Side-chain replacements in a nanobody against a MafI family immunity protein

The target was a MafI family immunity protein from Pseudomonas sp. M47T1, or possibly one domain of it.

Target sequence: MTVYDKIVLTFGRKFEGRLLPEILEGAMNYVGHGEARLAFEILCDHIAEHDVVITLAEYNEAIILAEEMGSNFEELPFVYIRKNLVVD

Starting nanobody, numbered sequentially along the chain: QVQLVESGGGLVQAGGSLRLSCAASGYIFSINAMGWFRQAPGKEREGVAAMILDDDFPLYADSVKGRFTISRDKGKNTVYLQMDSLKPEDTATYYCAAMDIDLGFGPYAHWGQGTQVTVSS

Nothing was measured at the bench, and all structures and effects on binding below are computed predictions.

In silico, D55W sharply lowered affinity relative to the starting design, the first incumbent. Asp55 in the binder's CDR2 had formed a salt bridge with the target's Arg82, and the mutant could not be placed reliably on the target. Trading a small carboxylate for a bulky, uncharged indole probably removed an important anchor.

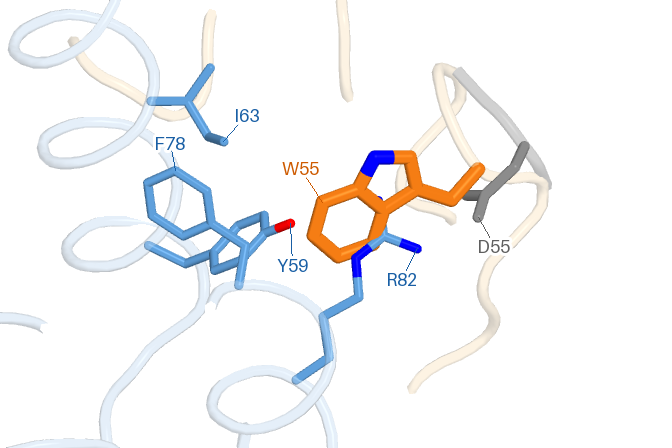
D55W overlaid on the earlier pose near target Tyr59, Ile63, Phe78 and Arg82, with the old side chain gray, the new one orange and target residues blue. Only one of the repeated predictions is pictured each time, with dashes for its possible hydrogen bonds; the text goes by what most predictions agree on, which may be fewer bonds.

The binder with L59R was predicted to underperform the incumbent. Its CDR2 residue Leu59 had rested against the target's Leu56 and Leu85, whereas arginine left the binding mode uncertain. A positive charge was presumably a poor match for this hydrophobic patch.

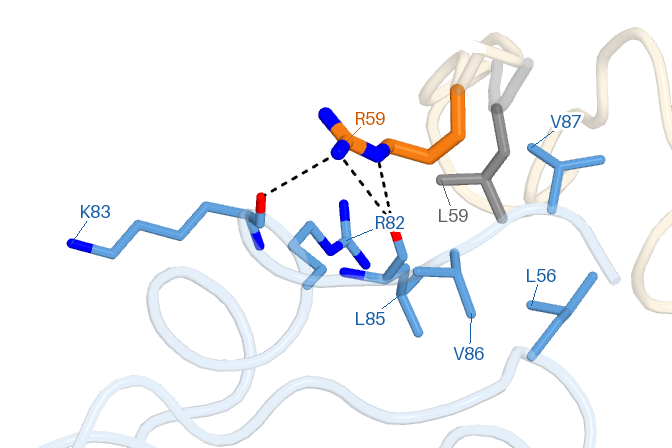
L59R with target Leu56, Arg82, Lys83, Leu85, Val86 and Val87.

In the computational screen, N32D was predicted to weaken binding. Asn32 in CDR1 had made a hydrogen bond to the target's Asn60, and no dependable pose emerged with aspartate. The two side chains are similar in shape, so the added charge or the loss of the amide's hydrogen-bond donor may have been responsible.

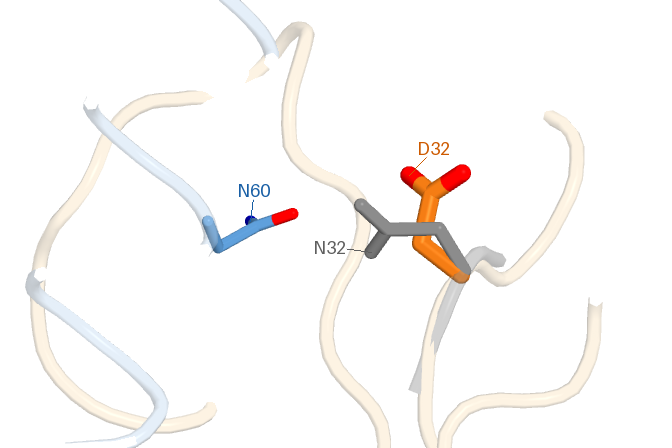
N32D overlaid on the earlier pose beside target Asn60.

L59I together with I101F was likely neutral for binding relative to the incumbent. The binder's Ile59 kept the contacts with target Leu56 and Leu85 and also reached Val86 and Val87. In CDR3, Phe101 lay against target Ile64, as isoleucine had. Both sites stayed hydrophobic, and the wider contact brought no net gain, so neither replacement was kept.

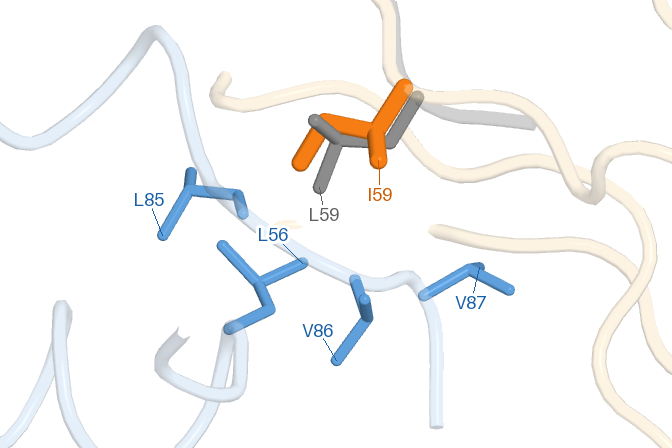
L59I with target Leu56, Leu85, Val86 and Val87.

In silico, I101H raised affinity for the target. Where the binder's Ile101 had touched target Ile64, histidine lay against Glu67 and formed a hydrogen bond with it. An imidazole can donate a hydrogen bond to a carboxylate, which plausibly suited this acidic part of the helix better than hydrocarbon did. The mutant became the incumbent.

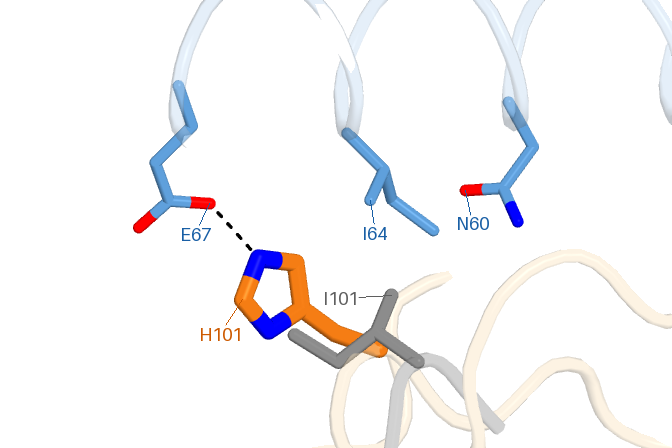
I101H with target Asn60, Ile64 and Glu67.

The binder with A33M and D54E was predicted to outbind the incumbent. Ala33 in CDR1 had only grazed the target's Leu56, but methionine extended across Leu56, Tyr59 and Asn60. Glu54 in CDR2 preserved aspartate's salt bridge to target Arg82. Better filling of space and a longer acidic side chain could each have helped, and their shares were not separated. Both replacements were carried forward.

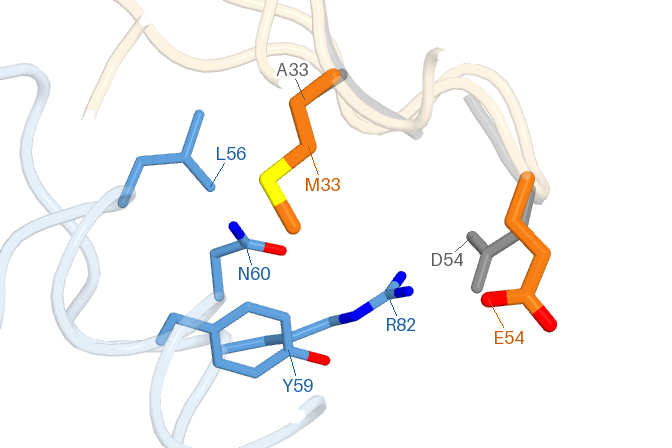
A33M and D54E with target Leu56, Tyr59, Asn60 and Arg82.

In the screen, I28T was predicted to leave binding about unchanged. Neither isoleucine nor threonine at this CDR1 position engaged the target consistently, which probably explained the indifference to polarity. The incumbent stayed.

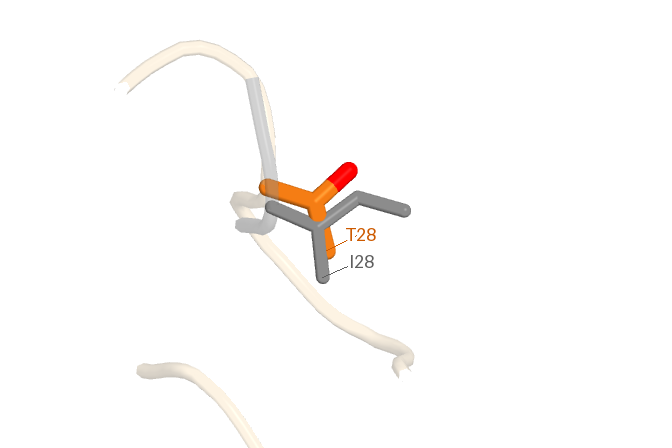
I28T, with no target residue near enough to be drawn.

E54D combined with F57L was likely very detrimental to binding. The binder's Glu54 had been salt-bridged to target Arg82, which the shorter aspartate now scarcely reached. Leu57 in CDR2 still lay against that arginine, but without phenylalanine's flat ring. The framework residue Phe37 also lost a contact with target Asp88. Aspartate had made the bridge in the starting design, so its length alone was an incomplete explanation, and the loss of the ring may have contributed.

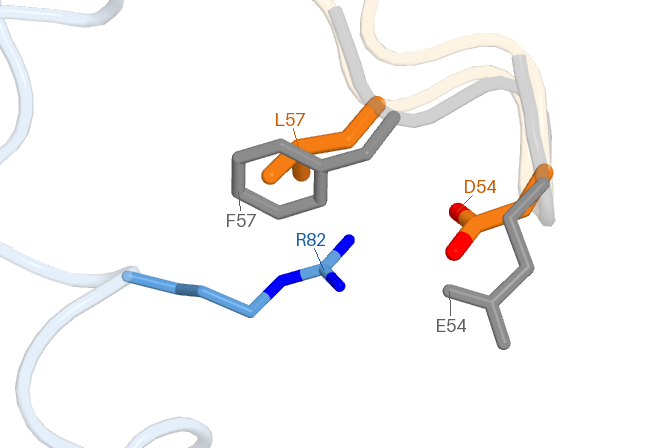
E54D and F57L beside target Arg82.

In silico, A50V with H101F lowered affinity substantially. Ala50 in CDR2 had brushed the target's Leu56 and Val87, and valine pressed more closely on Leu56. The binder's Phe101 met target Ile63, giving up histidine's contact with Ile64 and hydrogen bond to Glu67. Binder Ile52 and Leu59 also came away from target Leu56, and binder Phe37 from target Asp88. Valine may have crowded out its neighbors, although the missing hydrogen bond could also have mattered.

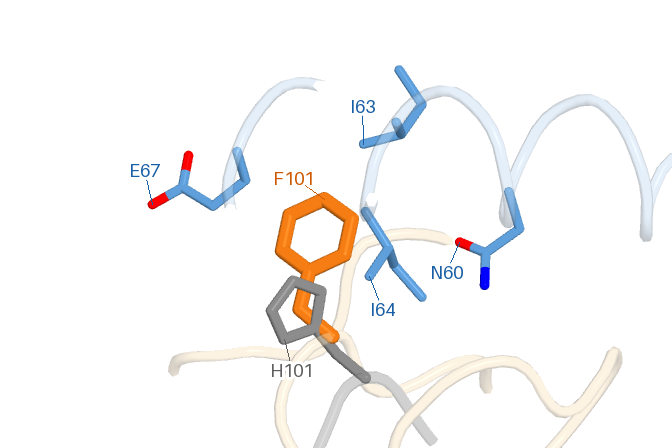
H101F with target Asn60, Ile63, Ile64 and Glu67.

The binder with F105L roughly matched the incumbent in predicted binding. Phe105 in CDR3 had lain against the target's Ile7, Glu61, Ile64 and Leu65, while leucine made no lasting contact. The contacts did not explain this tolerance, which suggested that the ring contributed less than it appeared to. The incumbent retained phenylalanine.

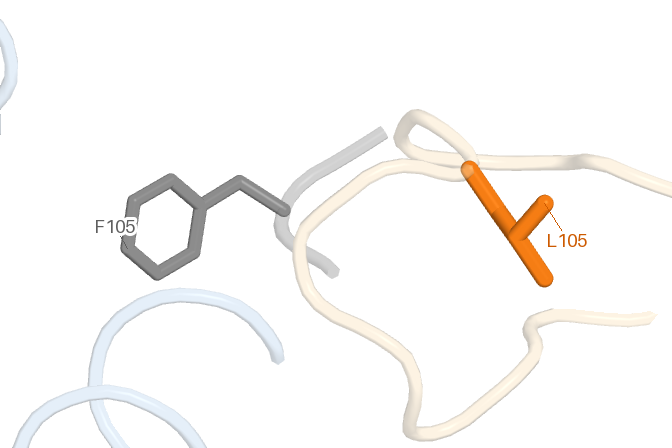
F105L, with the old binder overlaid on the new pose and no target residue near enough to be drawn.

In the screen, D55M plus F105R was predicted to weaken binding severely. No reliable pose was found. Methionine could not reproduce the salt bridge from binder Asp55 to target Arg82, and arginine put a charge where binder Phe105 had met a largely hydrophobic patch. The earlier result with D55W made the missing carboxylate a plausible cause, but the arginine was not tested alone.

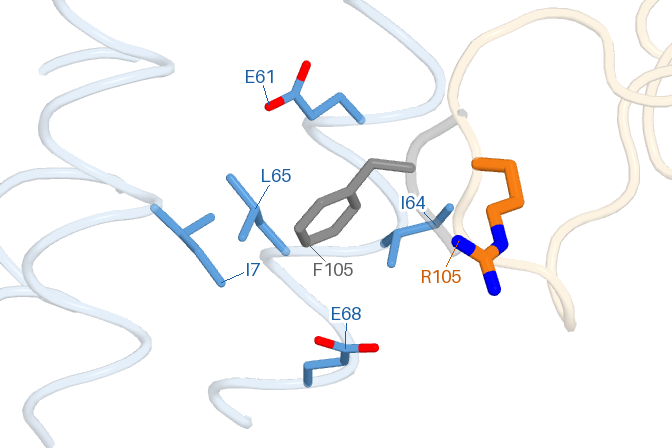
F105R overlaid on the earlier pose among target Ile7, Glu61, Ile64, Leu65 and Glu68.

P107G was likely beneficial for binding relative to the incumbent. Pro107 in CDR3 had no persistent contact with the target, and glycine only just reached target Ala57. So light a touch hardly explained the gain, and freeing the backbone from proline's ring may instead have let the loop settle more favorably. This mutant became the incumbent.

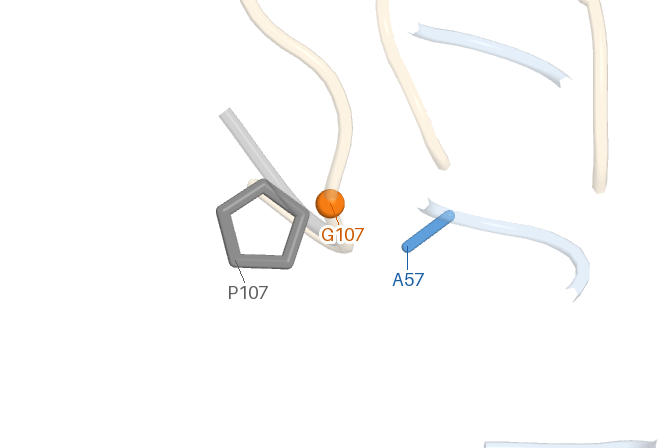
P107G near target Ala57.

In silico, Y108V greatly reduced affinity. Tyr108 in CDR3 had rested on the target's C-terminal Asp88, which valine did not reach. Binder Phe37 lost Asp88 too, and binder Ile52 and Leu59 lost target Leu56. The spread of these losses suggested that the large aromatic side chain helped seat the whole binding face.

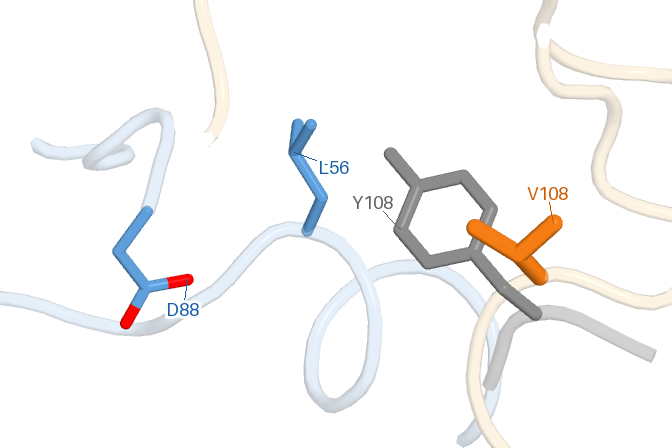
Y108V with target Leu56 and Asp88.

The binder with N32L was predicted to fall far short of the incumbent. Leucine could not make the hydrogen bond from binder Asn32 to target Asn60 and barely met that residue. Binder His101 gained contact with target Ile64, but binder Phe37 and Tyr108 both left target Asp88. Taken with N32D, this suggested that the site needed a neutral polar group, and that similar size was not enough.

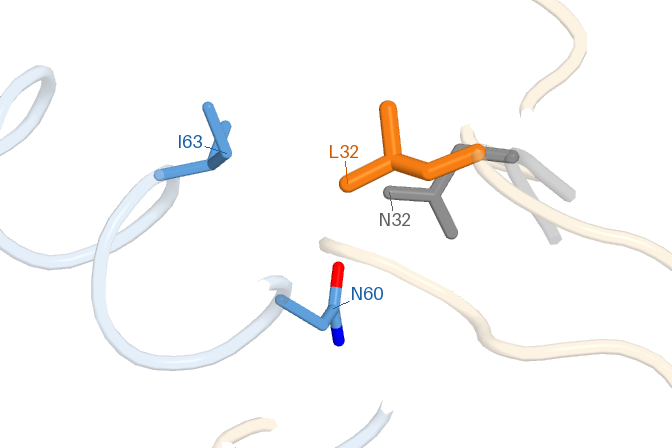
N32L with target Asn60 and Ile63.

In the screen, G107L was predicted to weaken binding markedly. The faint contact between binder Gly107 and target Ala57 disappeared, and leucine found no stable partner. Since both proline and leucine fared worse than glycine, the loop probably needed either minimal bulk or glycine's backbone freedom here.

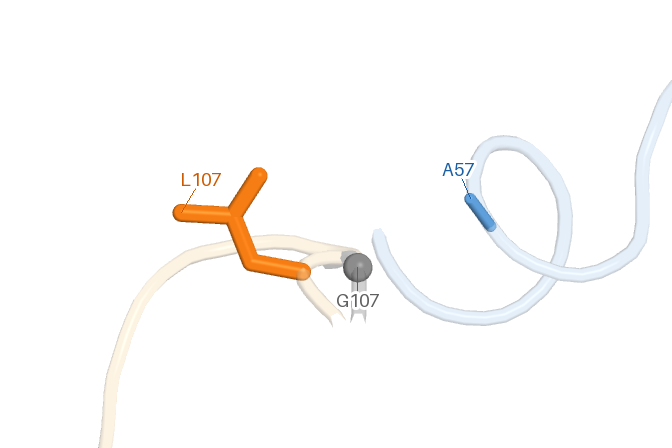
G107L near target Ala57.

M99L paired with H101F was likely detrimental to binding. Leu99 in CDR3 kept methionine's contacts with the target's Leu56, Ala57 and Asn60. The binder's Phe101 lay along target Ile63, Ile64 and Glu67 but could not supply histidine's hydrogen bond to Glu67. Binder Ala50 gained contact with target Val87, while binder Tyr108 lost target Asp88. The missing hydrogen bond was a reasonable suspect, though a cost from the branched leucine could not be excluded.

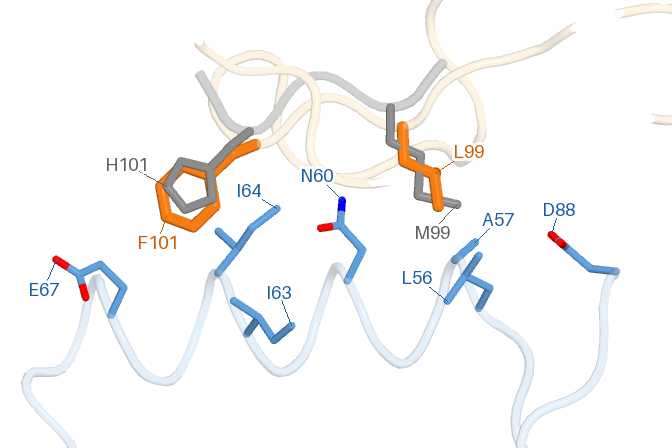
M99L and H101F with target Leu56, Ala57, Asn60, Ile63, Ile64, Glu67 and Asp88.

In silico, M33V with F57D lowered affinity. The binder's Val33 reached only target Leu56, losing methionine's contacts with Tyr59 and Asn60. Binder Asp57 stayed against target Arg82 and added a salt bridge to it, and binder Leu59 picked up target Val86 and Val87. These gains apparently did not make up for the shorter side chain at position 33, the lost ring at 57, or both.

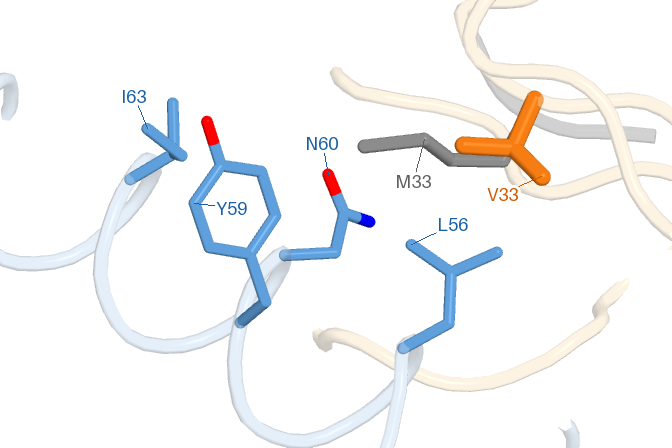
M33V with target Leu56, Tyr59, Asn60 and Ile63.

The best design overall carried A33M, D54E, I101H and P107G. It was predicted to bind far better than the starting nanobody, and its interface was modelled with confidence.

Final sequence: QVQLVESGGGLVQAGGSLRLSCAASGYIFSINMMGWFRQAPGKEREGVAAMILEDDFPLYADSVKGRFTISRDKGKNTVYLQMDSLKPEDTATYYCAAMDHDLGFGGYAHWGQGTQVTVSS

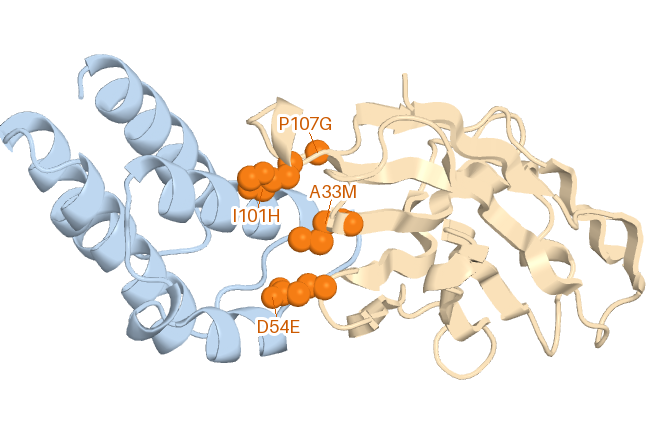
The whole final complex, with the target pale blue, the binder pale orange and the side chains that differ from the start shown as orange spheres.

The predictions favored a binder that covered the target's Leu56 and its neighbors with hydrophobic side chains, supplied by Met33, Ile52, Leu59 and Met99. Around that patch they favored specific polar partners: a neutral amide at binder position 32 for target Asn60, histidine at 101 for target Glu67, and a carboxylate at 55 for target Arg82. Binder Phe57 also lay against that arginine. Support for Met33, Glu54 and Phe57 came only from paired replacements, and the Glu54 salt bridge was not among the final model's contacts. Binder Tyr108, alongside Phe37, held the target's Asp88, and glycine was preferred at binder position 107.

On the binder, the predictions argued against removing the charge at 55, adding a positive charge at 59, exchanging the amide at 32 for an acid or a hydrocarbon, adding bulk at 107 and shrinking the side chain at 108. Position 28 tolerated threonine and position 105 tolerated leucine. Extra hydrophobic contact did not by itself improve predicted binding, particularly when an existing hydrogen bond was given up along the way.